Designing an antibody against ribosomal protein S5

A phenylalanine, followed two positions later by a leucine, gave one loop of ribosomal protein S5 from Vandammella animalimorsus a distinctly hydrophobic character. This protein, possibly represented here by a single domain, was the target for an antibody Fv. Every structure and binding outcome below came from computation, and none from measurement.

The target sequence was: MGVTTIVQCKGRSYVTNSVGGQRARSTISACMAAARLGKKLLHKDFAGVQRIFDLDLPEHATRWEILSKGGAT

The starting antibody was: VH: EVQLVESGGGLVKPGGSLKLSCAASGFTFSSYPMSWVRQTPEKRLEWVATIYHKGSKTYYPDSVKGRFTISRDNAKNSLYLQMSSLRSEDTAMYYCARLVLRDGRDLDMDYWGQGTSVTVSS VL: EIVLTQSPALMAASPGEKVTITCSVSLSWALMFFFWYQQKSETSPKPWIYGVSNLDSGVPVRFSGSGSGTSYSLTISSMEAEDAATYYCQQNLEEPITFGGGTKLEIK

Co-folded model of the target and the binder:
Amino acid sequence: MGVTTIVQCKGRSYVTNSVGGQRARSTISACMAAARLGKKLLHKDFAGVQRIFDLDLPEHATRWEILSKGGAT
Amino acid sequence: EVQLVESGGGLVKPGGSLKLSCAASGFTFSSYPMSWVRQTPEKRLEWVATIYHKGSKTYYPDSVKGRFTISRDNAKNSLYLQMSSLRSEDTAMYYCARLVLRDGRDLDMDYWGQGTSVTVSS
Amino acid sequence: EIVLTQSPALMAASPGEKVTITCSVSLSWALMFFFWYQQKSETSPKPWIYGVSNLDSGVPVRFSGSGSGTSYSLTISSMEAEDAATYYCQQNLEEPITFGGGTKLEIK
Repeated sequence: MGVTTIVQCKGRSYVTNSVGGQRARSTISACMAAARLGKKLLHKDFAGVQRIFDLDLPEHATRWEILSKGGAT
Repeated sequence: EVQLVESGGGLVKPGGSLKLSCAASGFTFSSYPMSWVRQTPEKRLEWVATIYHKGSKTYYPDSVKGRFTISRDNAKNSLYLQMSSLRSEDTAMYYCARLVLRDGRDLDMDYWGQGTSVTVSS
Repeated sequence: EIVLTQSPALMAASPGEKVTITCSVSLSWALMFFFWYQQKSETSPKPWIYGVSNLDSGVPVRFSGSGSGTSYSLTISSMEAEDAATYYCQQNLEEPITFGGGTKLEIK
């Protein structure tokens, strides 16, 4: 399991928790907020995000895995 | 054996209301999230609503939000969809579906009922 | 809203032929849990493949699922008459949950 983040809807925007001293937000979607955090953490190594369903989260909260390109080169 | 049986469909005029039911058997109903999914006359599948197993969290697409209400009665093993302000574009076969968490992270619609037909026509 | 573009909308295959049905999305940086459903005439959809590549219970091993990123596929290694059906893809990255438009597969 790679790095994960939780995104919550706060007012009109989606905001991640802090990971590695970084935080991100989006007015578009939770997916975009997680992706922006992923780019801050991984830069060129950022490969994408994938949702993880967590049935115990508060309403309007989502959990995301931040994916790296990984090292086989 | 898991069974999901929908009922309550029919013909209704635009602006009208209808309440659908889904009777569940063969599994511990109170342990599973449930959804409604509809299939239009053009055969397109559209998600309509989801309710988590404790009934406290509900989710809807914008197309039905404020008009449709999903609910459940775990003591009666029953799922419901209250529809109001019905429009012609709500005409569809309505299915209830059980959701299962796969591998601790992936939410799958692993059983579907046979459906109940709703026609909204003036 | 995530749009799934399913192709082809209609195809036919002879017995024994390899069949590939594709489903694409424009979000190149988002990986999805991806699902496929089989629907035969006058019945409800049946779960067929979950988590991109896992066959649901009772699905013949001639079926497989694959893909990542923007492109996902359902493949039948050798077409059989009973495989004639409509196949739908589904994404579960974010609400609203969305489906592809369907691929109707007919036997020649």

Antibody residues are marked HC (heavy chain) or LC (light chain) and numbered sequentially along each chain; unmarked residues belong to the target. Initially, the heavy chain's CDR-H2 and CDR-H3 loops gathered around Phe53 and Leu55, while CDR-L1 lay along the strand containing Val49. Each trial was made on the best design so far, called the parent.

Trial 1 changed HC Thr58 to Leu, HC Leu101 to Trp and LC Glu94 to Thr. With these in place, the binder was predicted to fall far short of the parent. No reliable complex emerged. HC Leu101 had rested against Phe53 and Leu55, whereas the other two only grazed the target, so crowding by the bulky indole was a plausible cause.

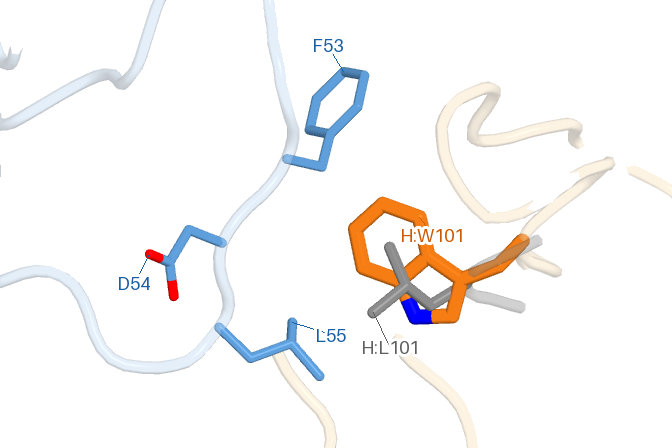
HC Leu101 to Trp near Phe53 and Leu55, with the old side chain gray, the new one orange and target residues blue. Only one of the repeated predictions is pictured each time, with dashes for its possible hydrogen bonds; the text follows the consensus of the predictions, so the two can differ.

Trial 2 changed HC Arg105 to Thr, LC Leu31 to Phe and LC Glu95 to Arg. The set counted as a loss for predicted binding. HC Thr105 kept the backbone hydrogen bond to Phe53 but gave up the salt bridge to Glu65. LC Arg95 replaced another salt bridge, to Arg51, with a pairing of like charges, and HC Leu107 lost Leu55. LC Phe31 added packing on Gly48 and Gln50, apparently too little to compensate.

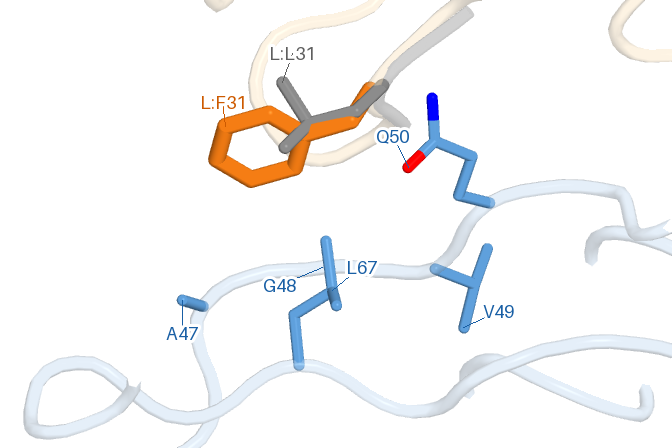
LC Leu31 to Phe beside Gly48, Val49, Gln50 and Leu67.

Trial 3 changed HC Leu107 to Ile, LC Glu94 to Phe and LC Glu95 to Asp. Predicted affinity dropped sharply, and the binding mode became uncertain. Isoleucine's branching may have disturbed the fit against Phe53 and Leu55, aspartate may have been too short to reach Arg51, or phenylalanine may have crowded a marginal contact.

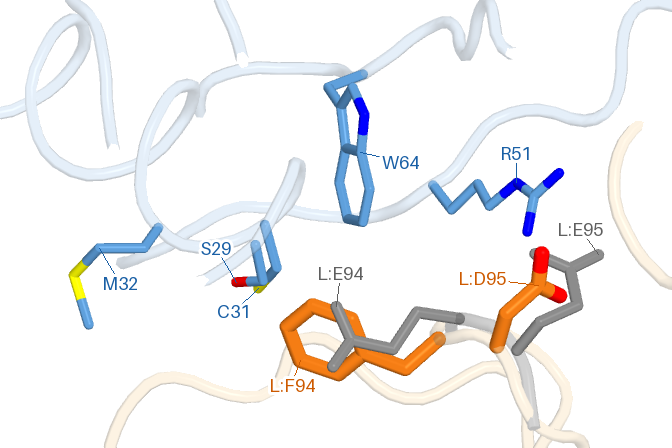
LC Glu94 to Phe and LC Glu95 to Asp, overlaid on the parent's pose near Cys31, Arg51 and Trp64.

Trial 4 changed HC Tyr52 to Gly, HC Arg105 to Gly and HC Leu107 to Asn. The variant greatly underperformed the parent in the prediction and could not be placed reliably. The original side chains had covered Ile52, Phe53 and Leu55 and paired with Glu65. Two glycines and a polar amide presumably left too little to grip this patch.

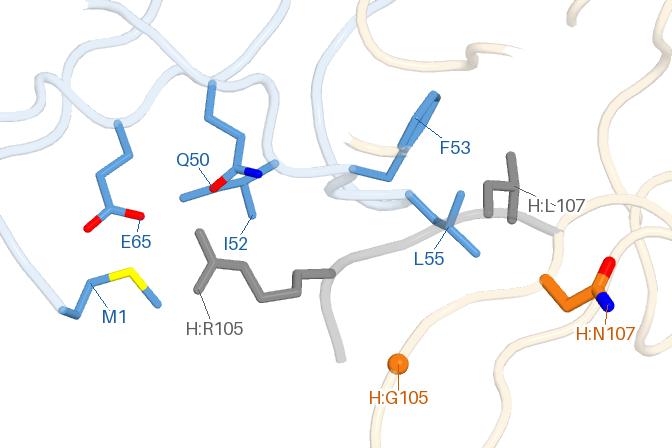
HC Arg105 to Gly and HC Leu107 to Asn, overlaid on the parent's pose near Phe53, Leu55 and Glu65.

Trial 5 changed HC Pro33 to Met, HC Lys57 to Arg and HC Tyr59 to Asn. These amounted to a heavy predicted loss, with no dependable pose. HC Lys57 had hydrogen-bonded to the backbone of Leu55 and Leu57, a role arginine can in principle share. The other two only brushed the target, so the contacts did not explain the result.

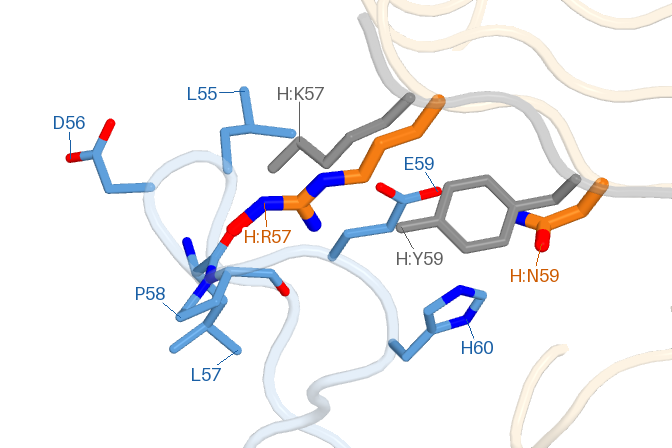
HC Lys57 to Arg and HC Tyr59 to Asn near the target's Leu55 to His60 stretch.

Trial 6 changed LC Phe33 to Lys and LC Leu93 to Glu. Computed affinity fell steeply, leaving no credible complex. LC Phe33 had lain against Gln50, and LC Leu93 against Cys31 and Trp64. Both positions became charged, and burying a carboxylate against sulfur and indole would probably have been costly.

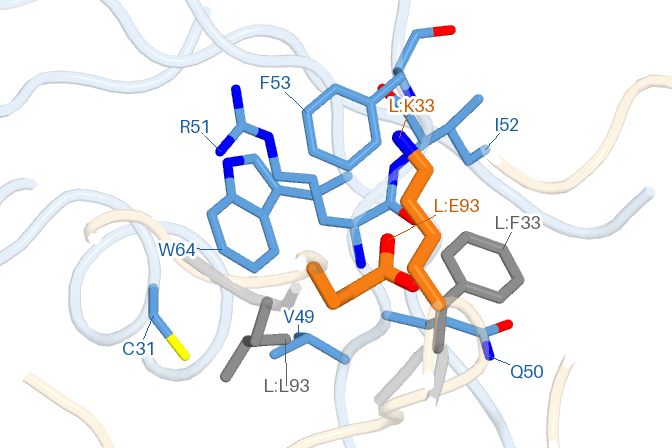
LC Leu93 to Glu and LC Phe33 to Lys, overlaid on the parent's pose near Cys31, Gln50 and Trp64.

Trial 7 changed HC Tyr52 to Phe, HC Leu101 to Tyr and LC Leu31 to Lys. The binder was predicted to trail the parent badly, and its placement was unresolved. HC position 52 lost only a hydroxyl. Likelier difficulties were another large ring at HC position 101 and a charge where LC Leu31 had met Leu67.

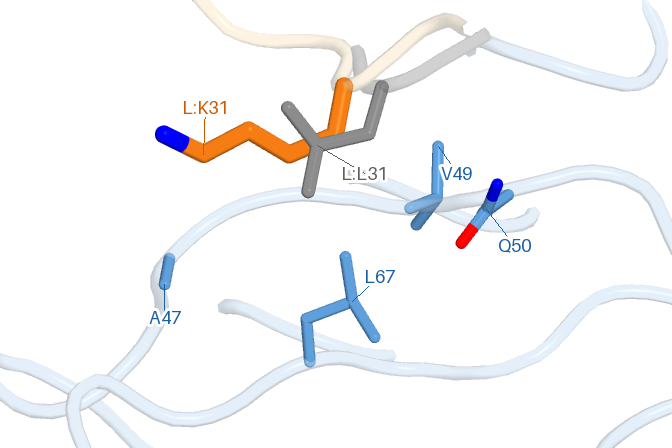
LC Leu31 to Lys near Val49, Gln50 and Leu67.

Trial 8 changed HC Arg105 to His and LC Glu94 to Phe. The pair was a major setback for predicted binding and gave no settled pose. Histidine, shorter and mostly neutral, was a poor partner for Glu65. Yet HC Thr105 had preserved a pose without that salt bridge, so the phenylalanine, also present in trial 3, remained suspect.

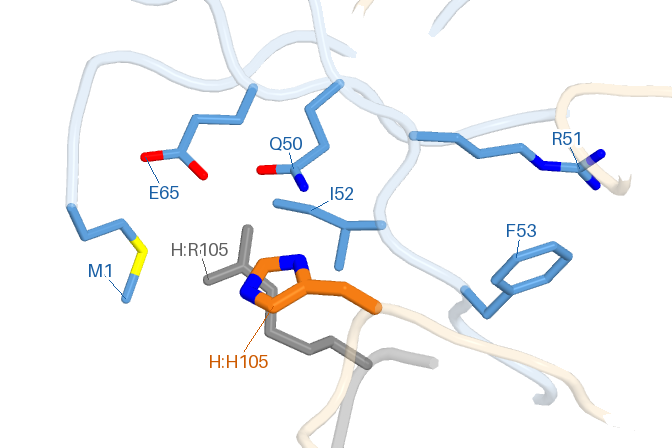
HC Arg105 to His near Ile52, Phe53 and Glu65.

Trial 9 changed HC Tyr52 to Thr and HC Arg105 to His. Expected affinity went far down, again without a trustworthy complex. Threonine offered Leu55 much less surface than tyrosine had, probably compounding the loss of charge opposite Glu65.

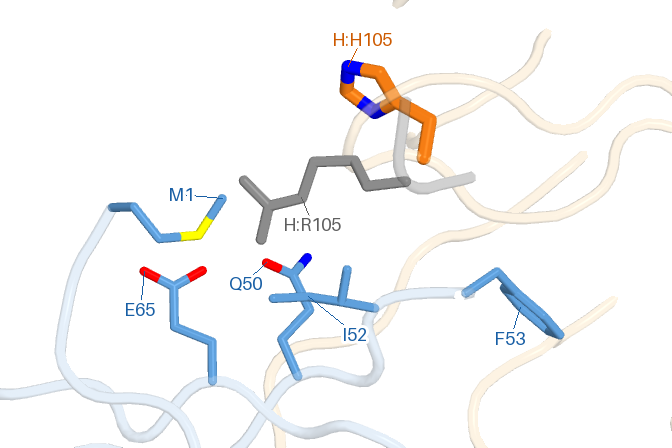
HC Arg105 to His, overlaid on the parent's pose near Ile52, Phe53 and Glu65.

Trial 10 changed HC Tyr52 to Asp and HC Arg105 to Lys. The modelled binder fared far worse than the parent and found no consistent position. Lysine retained the charge needed for Glu65, which pointed toward the aspartate, placed against hydrophobic Leu55, as the more damaging replacement.

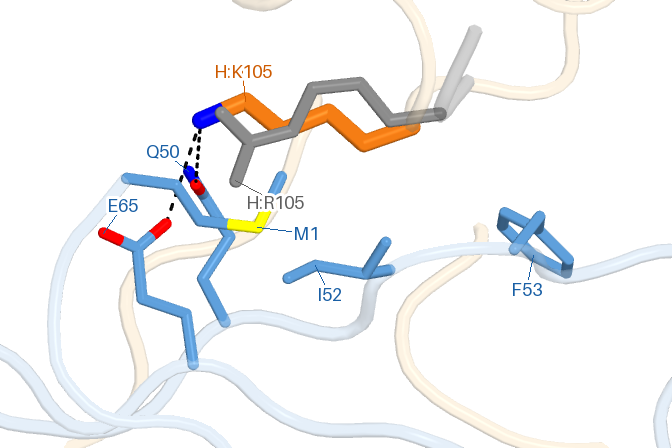
HC Arg105 to Lys near Gln50, Phe53 and Glu65.

Trial 11 changed HC Tyr52 to Thr, HC Lys57 to Arg and HC Leu107 to Glu. Together they brought a large predicted loss and an indeterminate pose. Two hydrophobic partners of Leu55 disappeared, one giving way to an acid, so little could be learned about the arginine.

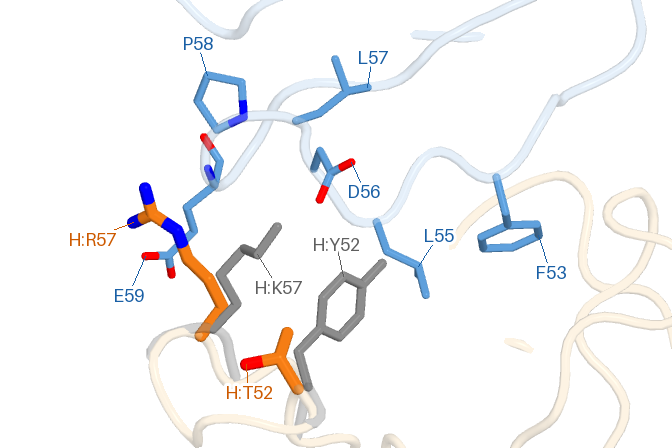
HC Lys57 to Arg and HC Tyr52 to Thr, overlaid on the parent's pose near Leu55, Leu57 and Glu59.

Trial 12 changed HC Asp106 to Leu and LC Asn92 to Asp. Predicted affinity stayed about level, and the parent was retained. HC position 106 skimmed Phe53 with either side chain, while LC Asp92 lay against the ring as the similarly shaped asparagine had. Charge seemed to matter little at these positions.

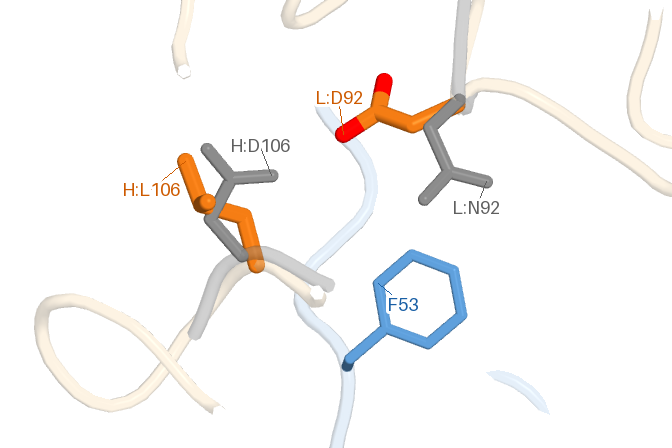
LC Asn92 to Asp and HC Asp106 to Leu beside Phe53.

Trial 13 changed HC Tyr52 to Leu and HC Arg105 to Ser. With both present, the binder was expected to lag far behind the parent, and no convincing complex formed. Serine could not replace the salt bridge to Glu65, and leucine, although hydrophobic, may not have reproduced the ring's fit against Leu55.

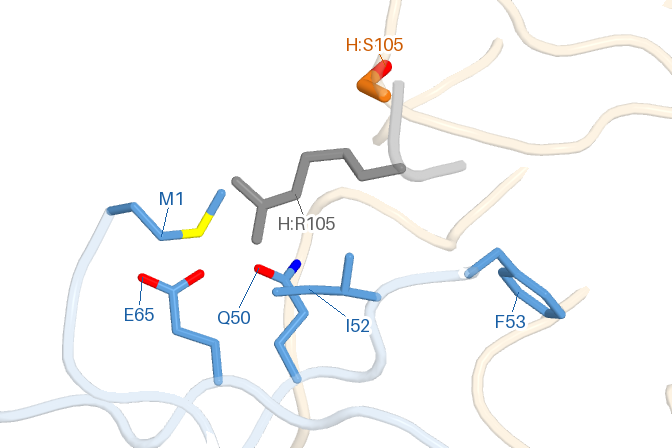
HC Arg105 to Ser, overlaid on the parent's pose near Ile52, Phe53 and Glu65.

Trial 14 changed HC Lys57 to Arg and LC Phe33 to Asn. The pair was a gain for predicted binding and became the parent. LC Asn33 traded packing on Gln50 for packing on Arg51 and a hydrogen bond to its backbone, while LC Leu31 picked up Gln50. HC Arg57 kept the bond to Leu57 and the contact with Glu59, but lost the bond to Leu55. A small amide seemed well suited to the strand's backbone, although neither replacement was tested alone.

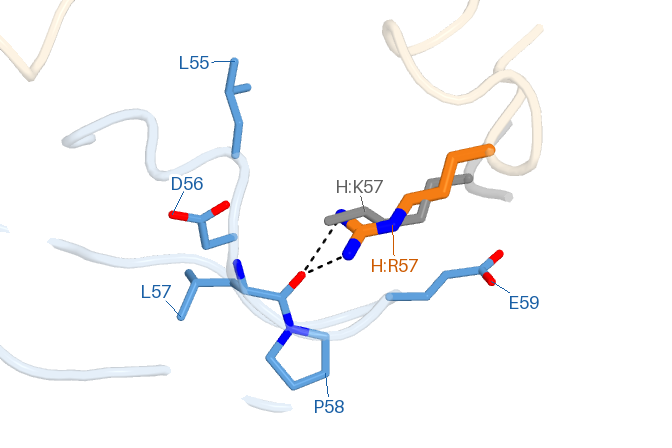
HC Lys57 to Arg beside Leu55, Leu57 and Glu59.

Trial 15 changed HC Arg105 to Lys, LC Trp29 to Val and LC Leu31 to Phe. Predicted affinity rose, and all three were carried forward. HC Lys105 preserved the bonds to Phe53 and Glu65 while shifting its packing from Ile52 to Met1 and Gln50. LC Val29 left Cys31 and Met32, kept Ala35 and Val49, and reached Phe46. LC Phe31 now rested on Val49 instead of Gln50 and Leu67.

The backbone hydrogen bonds to Val49 passed from LC positions 29 and 31 to LC Ala30 and LC Met32, and HC Asp106 settled against Phe53. Removing the bulky tryptophan may have let CDR-L1 reseat along the strand. The other two replacements had appeared in poorer variants, showing that a combination's outcome need not describe each member.

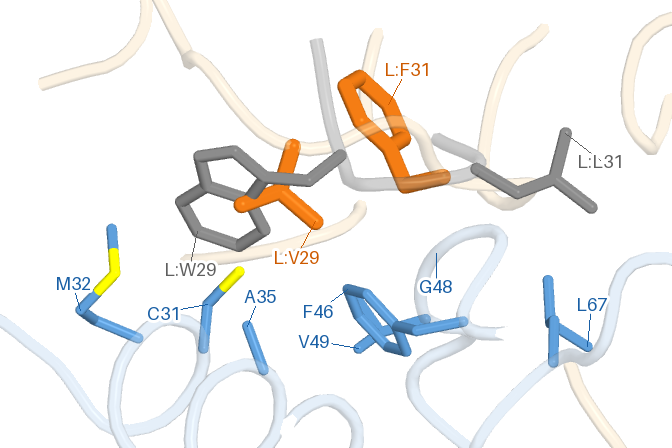
LC Trp29 to Val and LC Leu31 to Phe near Ala35, Phe46 and Val49.

Trial 16 changed HC His53 to Asp and LC Phe31 to Lys. The binder was predicted to perform far below its new parent. HC Asp53 largely withdrew from Leu55. LC Lys31 returned to Gln50, Leu67 and the Val49 backbone, while LC Val29 lost Phe46 and Val49, and HC Arg57 lost Glu59. Despite some new contacts, including HC Pro33 on Leu55, introducing charges at two hydrophobic contacts appeared costly.

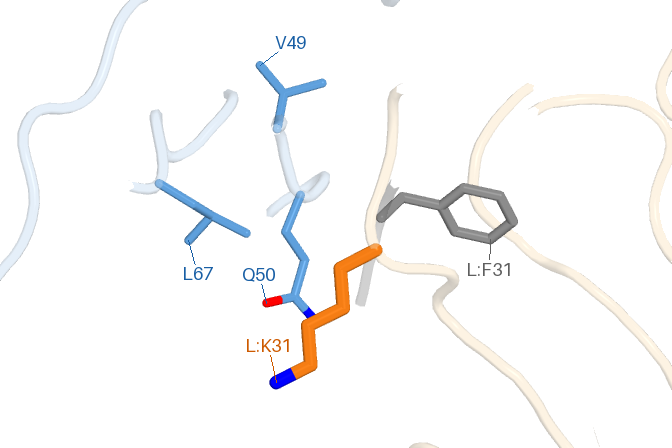
LC Phe31 to Lys near Val49, Gln50 and Leu67.

Trial 17 changed HC Asp106 to Ser and HC Asp108 to Gly. This was a severe loss in predicted binding. The smaller serine no longer held Phe53, and LC Val29 again lost Phe46 and Val49, although HC Lys105 gained a hydrogen bond to Gln50. HC position 108 made no lasting target contact in either form, so any effect of glycine was probably indirect, perhaps through loosening CDR-H3.

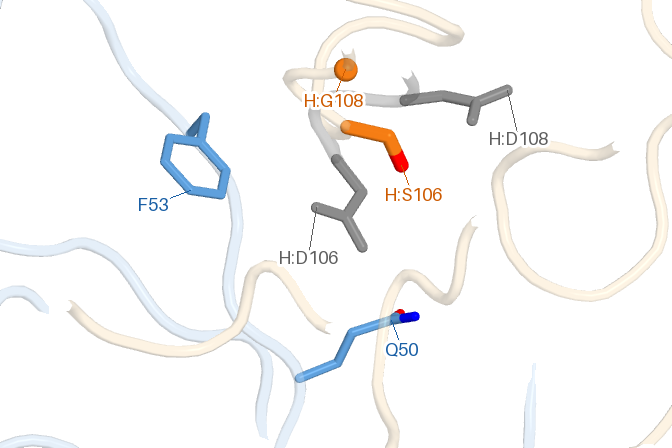
HC Asp106 to Ser and HC Asp108 to Gly near Gln50 and Phe53.

The best design was that of trial 15, with a confidently modelled interface and predicted binding far better than at the start. It carried HC Lys57 to Arg, HC Arg105 to Lys, LC Trp29 to Val, LC Leu31 to Phe and LC Phe33 to Asn.

Its sequence was: VH: EVQLVESGGGLVKPGGSLKLSCAASGFTFSSYPMSWVRQTPEKRLEWVATIYHKGSRTYYPDSVKGRFTISRDNAKNSLYLQMSSLRSEDTAMYYCARLVLRDGKDLDMDYWGQGTSVTVSS VL: EIVLTQSPALMAASPGEKVTITCSVSLSVAFMNFFWYQQKSETSPKPWIYGVSNLDSGVPVRFSGSGSGTSYSLTISSMEAEDAATYYCQQNLEEPITFGGGTKLEIK

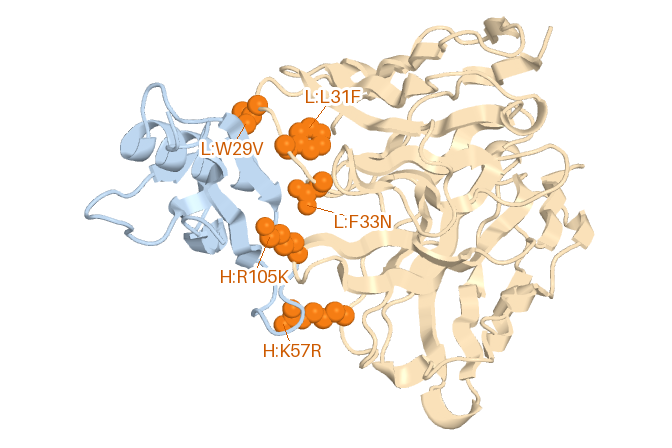
The final complex, with the target pale blue, the binder pale orange and side chains differing from the start as orange spheres.

The predictions favored enclosing the target's hydrophobic loop, with HC Tyr52 and HC His53 against Leu55, and with leucines at HC 101 and 107, joined by HC Asp106 and LC Asn92, around Phe53. Along the strand, they favored a compact hydrophobic residue at LC 29, phenylalanine at LC 31, backbone pairing with Val49, and a small amide at LC 33. LC Leu93 covered Cys31 and Trp64. The preferred charges were a long basic side chain at HC 105 for Glu65, another at HC 57 near Glu59, and glutamate at LC 95 for Arg51.

Although no replacement was isolated, the predictions argued against replacing HC Tyr52, putting large rings at HC 101 or LC 94, trimming the CDR-H3 aspartates, facing Arg51 with a positive charge, and placing charges against Leu55, Trp64 or the surface around Val49 and Leu67.